Scientist: The target is a phage head closure protein from Bacillaceae.

Target sequence: MKSINPAKYRNRISFQQEQDYQTDEGHWVTDLVDVADIGKVWAEIKSIRGNEFIIAGANAVDVSARITMRYNKHVTDDMKIKFGDRMYDITFINNLEERNIELEILASEVRTNE

Starting minibinder: HKYIRLEEEDGDLIAKFPNGIELRFFKDGKLRLRDYRGDGPPKNYYASKRKARKILKKVLEAVEKQNQ

In silico complex, binder last:
Amino acid sequence: MKSINPAKYRNRISFQQEQDYQTDEGHWVTDLVDVADIGKVWAEIKSIRGNEFIIAGANAVDVSARITMRYNKHVTDDMKIKFGDRMYDITFINNLEERNIELEILASEVRTNE
Amino acid sequence: HKYIRLEEEDGDLIAKFPNGIELRFFKDGKLRLRDYRGDGPPKNYYASKRKARKILKKVLEAVEKQNQ
């Protein structure tokens, strides 16, 4: 497999996924846990201006970042991306040219005041 | 036009946005975002059924608001 120039991948990210479990008392709890099958990876994060996806006065498609990384089959759109103190909720995934070489992810930053 | 247009094709629902974004809600419940705004071929992005349902609800709410 031909390598991608890694110089653009300068951001260290990880993936998290919600896990439901039942306590010994029978209560259901949801935690965010690291997705071990992916681990920590290098990515490019580019901010997308909000007006590119603000449509007809609605946030129907809420995307604030484009995140690019090497292809990984374990990435699904129910996961969150962690970058330092920032969290991103994945909205869309594109396997570029369907070649299994690079993923382009459209994501929205999770905000505390939401 | 400044409005979202809804169309149906082959059982799929298509939402055409005035900014050059097109959402296709497939009859199997998945979603494709097609972005025509670039200078090359349109880019296609995909979302699962769960994300598609959330986005569809917001699209229908936005269409209802634009009608009054």
């Amino acid at each position: 497999m031909k390598s991608i120039n890694p110089a653009k991948y300068r951001n260290r990210i990880s993936f998290q996924q919600e896990q439901d479990y039942q306590t010994d008392e029978g209560h259901w709890v949801t935690d965010l846990v690291d997705v071990a099958d992916i681990g920590k990876v290098w990515a490019e994060i580019k901010s997308i201006r909000g007006n590119e996806f603000i449509i007809a006065g609605a946030n129907a498609v809420d995307v604030s970042a484009r995140i690019t990384m090497r292809y990984n089959k374990h990435v699904t759109d129910d996961m969150k991306i962690k970058f330092g103190d920032r969290m991103y909720d994945i909205t869309f995934i594109n396997n570029l040219e369907e070649r299994n070489i690079e993923l382009e992810i459209l994501a929205s930053e999770v905000r505390t005041n939401e | 036009h400044k409005y979202i247009r809804l169309e149906e094709e082959d059982g799929d629902l298509i939402a055409k946005f005035p900014n050059g974004i097109e959402l296709r809600f497939f009859k199997d419940g998945k979603l494709r975002l097609r972005d025509y705004r670039g200078d090359g071929p349109p880019k296609n992005y995909y979302a699962s059924k769960r994300k598609a349902r959330k986005i569809l609800k917001k699209v229908l709410e936005a269409v209802e608001k634009q009608n009054q």

Colleague: All the structures and outcomes here are computed predictions, untested by experiment.

Scientist: Binder L23 rests against target V61, while binder Q66 has no stable contact. What happens to binding in the L23P/Q66L mutant?

Colleague: It is predicted to go down, so the starting design remains the incumbent. Neither new residue holds a contact, and binder N44 loses its backbone hydrogen bond to target N94. Proline may disturb its strand, though its effect isn't isolated.

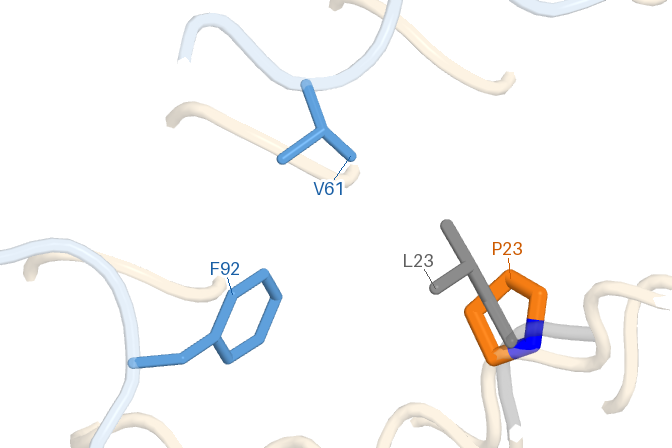
L23P near target V61 and F92, with the old side chain gray, the new one orange and target residues blue. In every panel, a dashed line is a polar contact in that particular model; the text follows the consensus of the predictions, so the two can differ.

Scientist: Binder D39 sits in a loop without a lasting target contact. With D39K, is binding tightened or loosened?

Colleague: Seemingly neither, as modelled. Lysine finds no partner either, which probably explains why reversing the charge matters little. The incumbent stays.

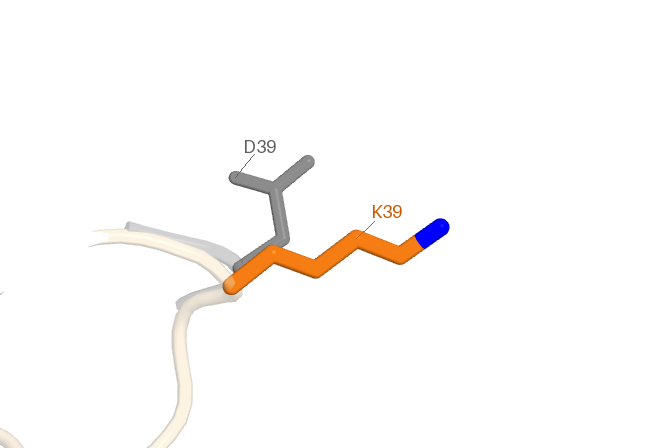
D39K, with no target residue close enough to draw.

Scientist: In the binder's helix, R50 touches target D78 and A52 has no steady partner. What does R50K/A52G do to binding?

Colleague: Nothing notable; predicted binding holds steady, and neither mutation is kept. The new residues don't engage the target, and binder F17 leaves target I55. The lost contacts seem dispensable here.

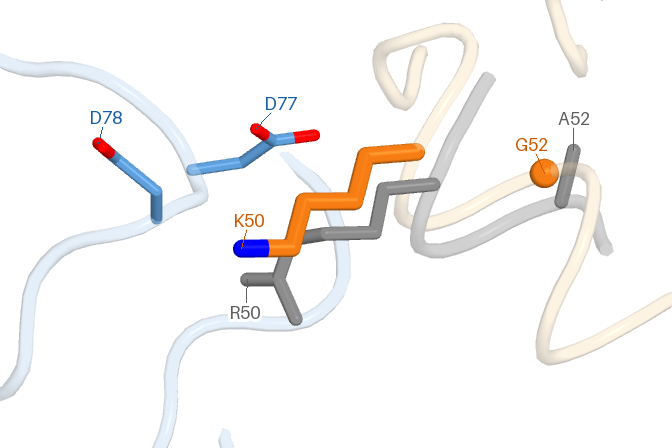
R50K/A52G near target D77 and D78.

Scientist: Binder strand residue I21 grazes target F53 and I55, and helix residue K58 meets target A60. Describe the consequence of I21K/K58R.

Colleague: Improvement, in the prediction, making this the incumbent. Binder K21 forms a salt bridge with target E52 and lies against F53. Binder R58 still meets target A60, and binder I4 gains target I55. Lysine plausibly suits an acid beside an aromatic ring, offering a charged tip on a hydrocarbon stem, but either mutation could contribute.

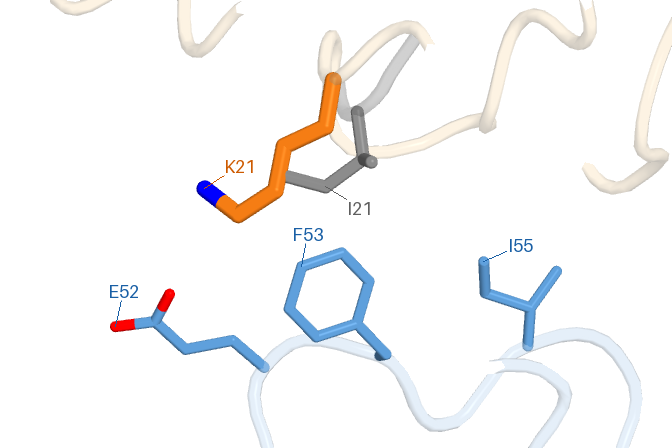
I21K with target E52, F53 and I55.

Scientist: Binder Y45, on a strand, contacts target F92, N94 and L106 and hydrogen-bonds to E104. Binder K51, in the helix, touches target D77, pairs with D89 and bonds to I90's backbone. What happens if we go with Y45K/K51F?

Colleague: Predicted binding gets much weaker, and the mutant is dropped. No reliable bound arrangement emerges. Removing both an aromatic platform and a salt bridge probably costs too much.

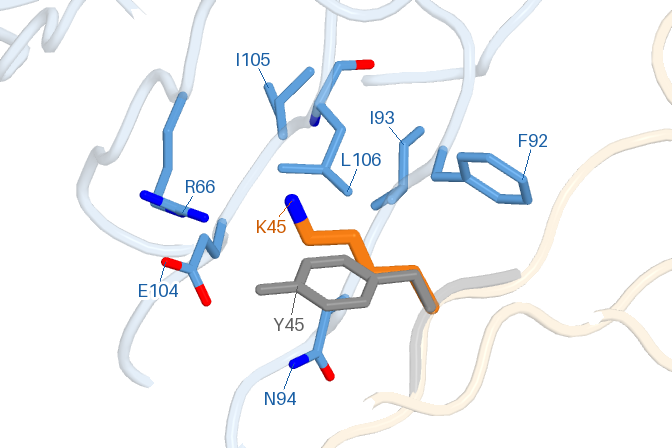
Y45K laid onto the incumbent's pose, with target residues including F92, N94, E104 and L106.

Scientist: Binder K51 pairs with target D89, and binder I55, a helical turn away, leans on target F92. What's the verdict on K51D/I55V?

Colleague: Very unfavorable: far weaker predicted binding, so the incumbent stands. The binder can't be placed with confidence. Aspartate may be repelled by target D77 and D89, while valine may cover F92 less well.

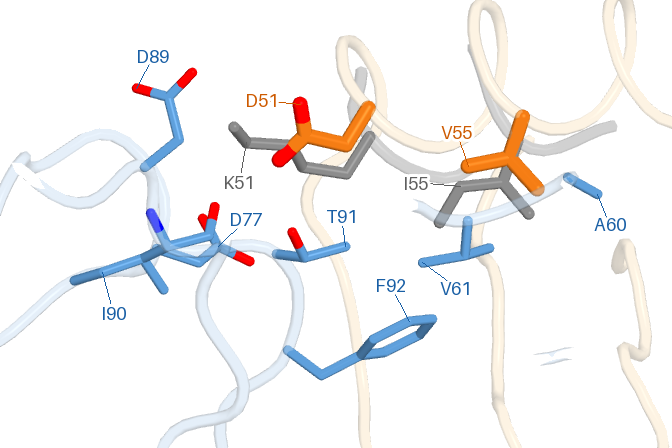
K51D/I55V with target residues including D77, D89 and F92.

Scientist: Binder L33 reaches from a strand to target F53 and F92. What happens to binding in the L33V mutant?

Colleague: It is expected to fall sharply, so leucine stays. There is no trustworthy pose to inspect, but valine is shorter and may fill the space by those rings poorly.

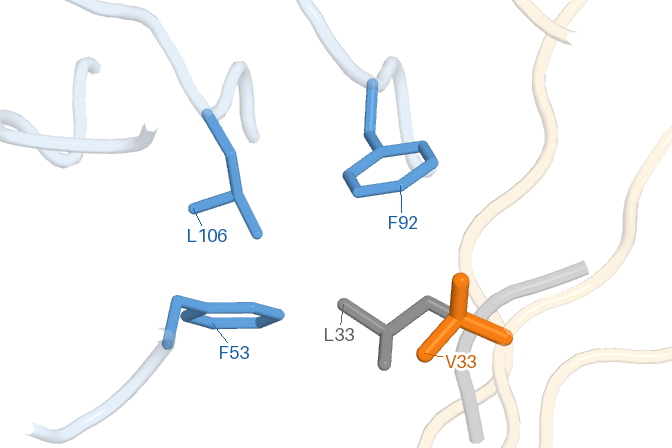
L33V with target F53, F92 and L106.

Scientist: Binder K21 pairs with target E52 and touches F53. With K21F, is binding tightened or loosened?

Colleague: Loosened, by the look of the prediction, so lysine remains. Phenylalanine touches target I54 instead, while binder I4 loses target I55 and binder L33 loses target F53. Extra hydrophobic surface apparently doesn't replace the salt bridge.

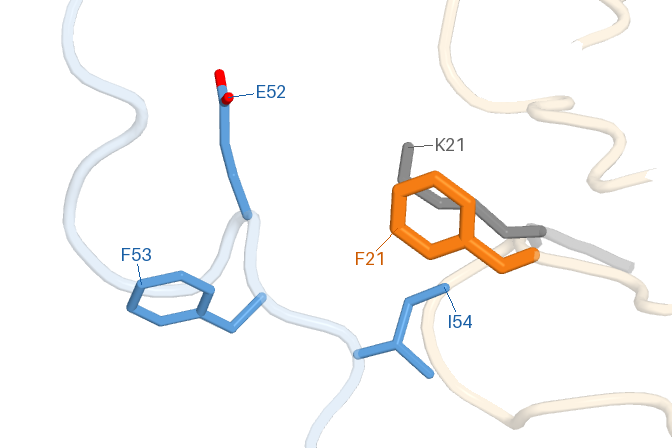
K21F with target E52, F53 and I54.

Scientist: Binder loop residue I4 touches target I55, and binder Y45 spans target F92, N94, E104 and L106. What does I4Y/Y45I do to binding?

Colleague: It greatly weakens predicted binding and isn't kept. The complex is too uncertain to read contacts from. Isoleucine lacks tyrosine's ring and hydroxyl, a plausible cause, though I4Y may also hurt.

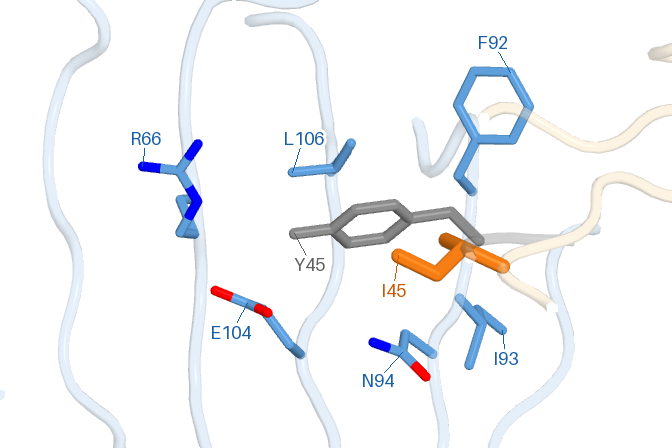
Y45I laid onto the incumbent's pose, with target residues including F92, N94, E104 and L106.

Scientist: Binder loop residue R37 lies near the like-charged target R66, and binder strand residue A47 sits against target F92. Sum up R37Q/A47H.

Colleague: Decline, predicted to be steep, so the incumbent holds. No convincing pose appears. Removing charge repulsion ought to help, so I suspect histidine crowds target F92, but the mutations aren't separated.

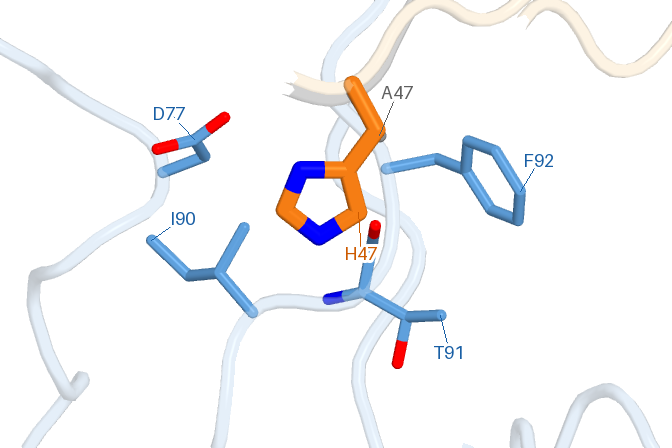
A47H with target D77, I90, T91 and F92.

Scientist: In the binder's loops, N19 hydrogen-bonds to the backbone of target E52, and G38 has no regular partner. What happens if we go with N19S/G38D?

Colleague: Predicted binding improves, and both mutations join the incumbent. Binder S19 hydrogen-bonds to target E52 and nestles against it, binder D38 stays unengaged, and binder R58 gains a bond to the backbone of target N59. The smaller serine may fit more closely, though it can't take sole credit.

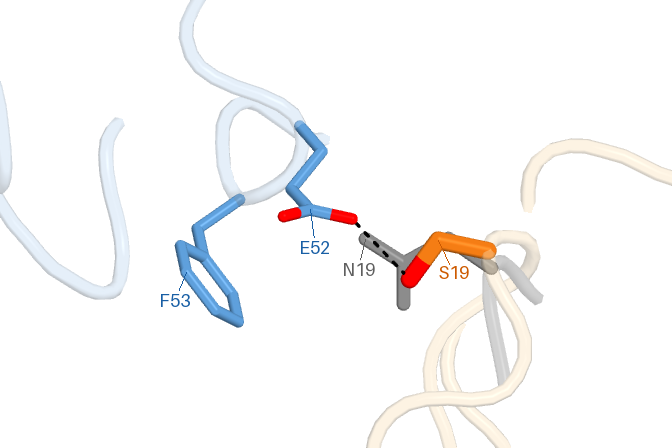
N19S with target E52 and F53.

Scientist: Binder S19 now holds target E52, and binder L33 meets target F53 and F92. What's the verdict on S19K/L33V?

Colleague: Unfavorable: much weaker computed binding, so neither is adopted. Binder K19 has no stable contact. Valine still touches both rings, but it was very costly alone, so both mutations may contribute.

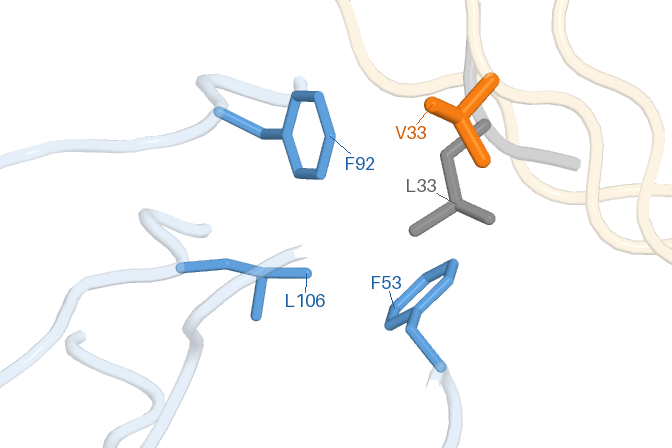
L33V with target F53, F92 and L106.

Scientist: Binder Y45 covers the patch around target F92 and E104, while binder R58 touches target A60 and bonds to N59's backbone. What happens to binding in the Y45W/R58Y mutant?

Colleague: It is predicted to drop a long way, leaving the incumbent in place. Tryptophan keeps tyrosine's contacts and adds target I93. Binder Y58 keeps the backbone bond but rests on target N59 and V61, and binder L23 gains target F92. However, binder I4 and P18 leave target I55, and binder K21 stops packing against target E52. The bulkier rings may shift the binder's seating.

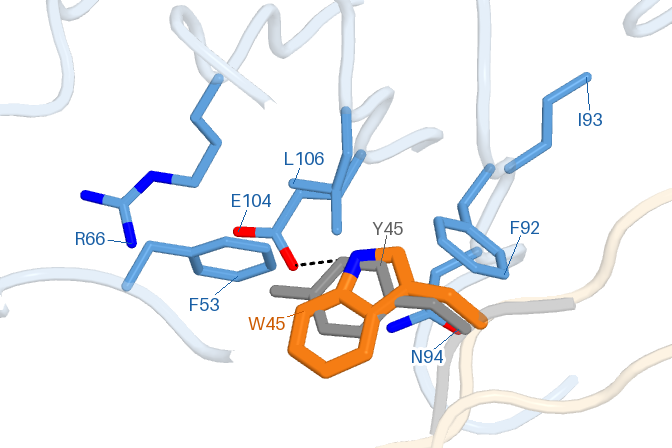
Y45W with target residues including F92, I93, N94 and E104.

Scientist: Binder L33 and A47 both touch target F92, with the leucine also reaching F53. With L33V/A47T, is binding tightened or loosened?

Colleague: Greatly loosened, as modelled, so the pair is discarded. Those contacts persist, and threonine bonds to the backbone of target T91. But binder F17 loses target F53, binder P18 loses target I55, and binder S48 loses a hydrogen bond to target D77. Binder K43 also nears the positive target R66. L33V might suffice to explain this, leaving threonine's effect unknown.

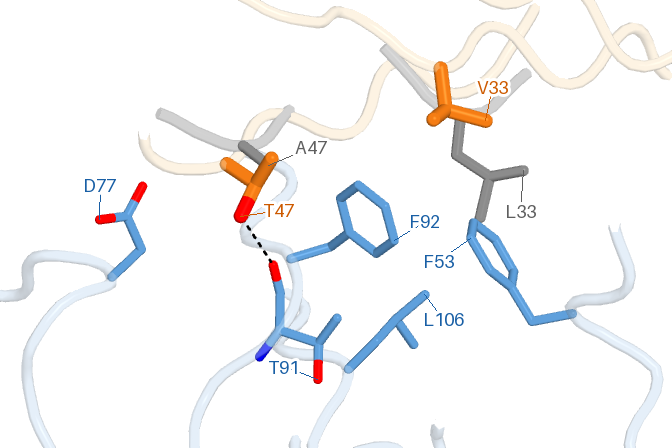
L33V/A47T with target F53, D77, T91, F92 and L106.

Scientist: Binder L31, on a strand, also presses against target F92. What does L31A do to binding?

Colleague: It strengthens predicted binding and becomes the incumbent. Alanine makes no lasting contact, but binder L23 now reaches target F92 and binder I55 reaches target T91. Binder Y45 stops packing against target E104 while keeping its hydrogen bond. Trimming the leucine may let its neighbors settle closer.

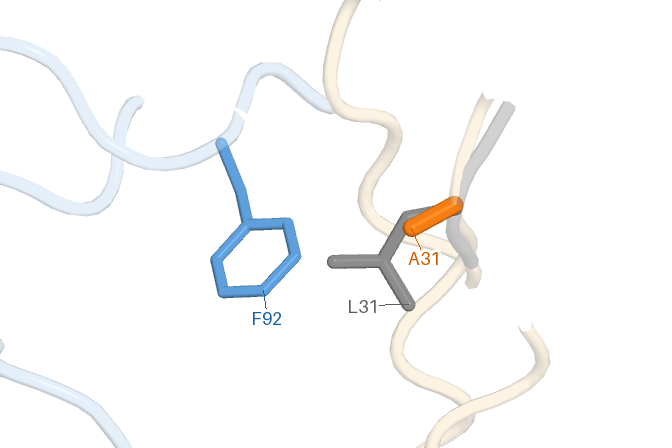
L31A with target F92.

Scientist: Binder I4 touches target I55, and binder K51 engages target D77, D89 and I90. Give me the consequence of I4L/K51N.

Colleague: None, or little, in the prediction, so the incumbent stays. Leucine keeps target I55. Asparagine gives up the salt bridge but hydrogen-bonds to target D77 and the backbones of D77, I90 and T91, while binder R50 gains target D78. Those bonds may compensate for the lost charge pair.

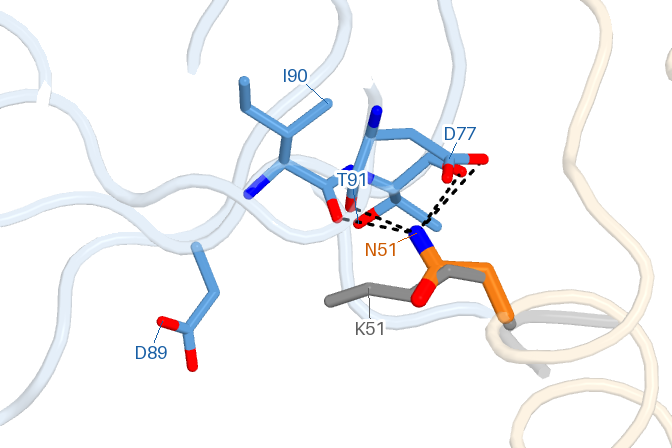
K51N with target D77, D89, I90 and T91.

Scientist: Binder K21 lies along target E52 and F53, forming a salt bridge with the former. What's the verdict on K21Y?

Colleague: Unfavorable: weaker predicted binding, so lysine is retained. Tyrosine touches both residues without the salt bridge. Binder S19 shifts its hydrogen bond to the backbone of target E52, binder R37 pairs with that glutamate, and binder A62 meets target A60. As with K21F, losing this position's positive charge seems costly.

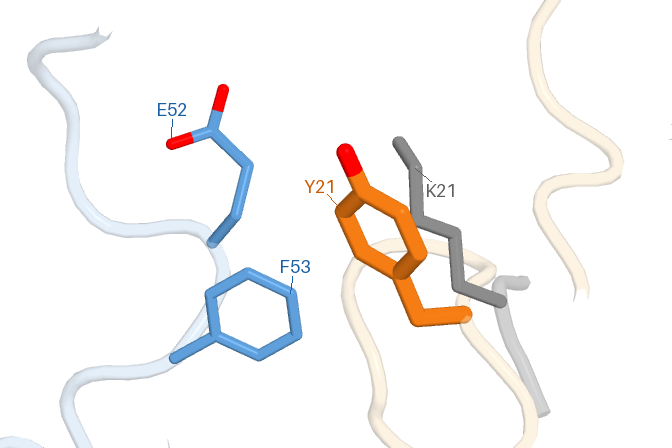
K21Y with target E52 and F53.

Scientist: Binder strand residue F17 contacts target F53, I55 and A60. Binder Y45 covers target F92, N94 and L106 and bonds to E104. What happens if we go with F17L/Y45W?

Colleague: Expected binding gets far weaker, and neither is kept. Leucine retains only target F53, and binder Q66 loses target I55. Tryptophan adds packing against target I93 and E104, and binder N44 gains a backbone bond to target N94. Losing phenylalanine's reach may matter, but both mutants containing Y45W fare badly, so tryptophan is suspect too.

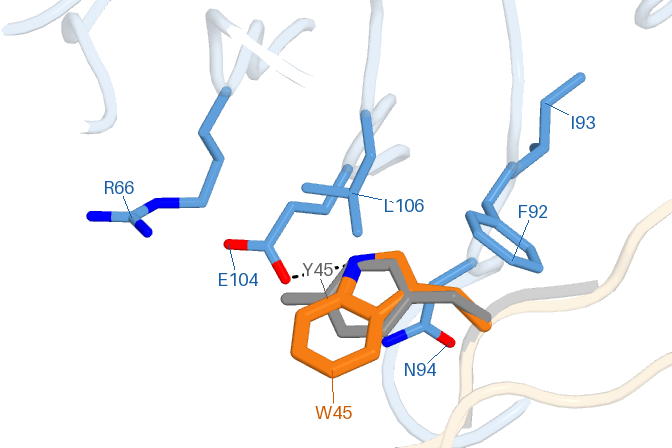
Y45W with target R66, F92, I93, N94, E104 and L106.

Scientist: Which design comes out best overall?

Colleague: The one carrying N19S/I21K/L31A/G38D/K58R, predicted to bind far better than the start, with a confidently modelled interface.

Final sequence: HKYIRLEEEDGDLIAKFPSGKELRFFKDGKARLRDYRDDGPPKNYYASKRKARKILKRVLEAVEKQNQ

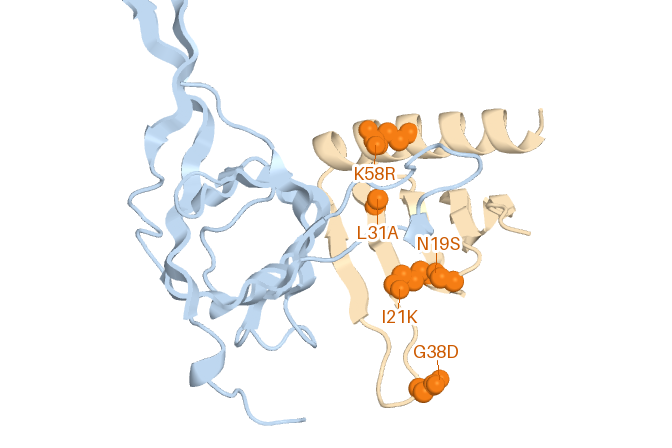
The whole final complex, with the target pale blue, the binder pale orange and side chains that differ from the start as orange spheres.

Scientist: So what does this target want from a binder?

Colleague: The predictions favor well-fitted hydrophobic cover for target F53 and F92, supplied by binder F17, L23, L33, Y45, A47 and I55, beside a backbone pairing between binder Y46 and target I93. Single mutations show that size matters both ways: binder position 33 prefers leucine to valine, whereas 31 prefers alanine to leucine.

Around that core, they favor polar partners for the target's acids. Binder K21 and S19 engage target E52, binder K43 and Y45 engage target E104, and binder S48 and K51 serve target D77 and D89, respectively. Asparagine also appears tolerated at binder position 51. Binder R58 holds the target loop at N59 and A60, though its benefit isn't isolated.

The clearest things to avoid in the binder are valine at 33 and phenylalanine or tyrosine at 21. Paired mutations also caution against replacing Y45, shrinking F17, enlarging A47, or putting aspartate or phenylalanine at 51. Fit and charge appear to matter more for predicted binding than simply adding contacts.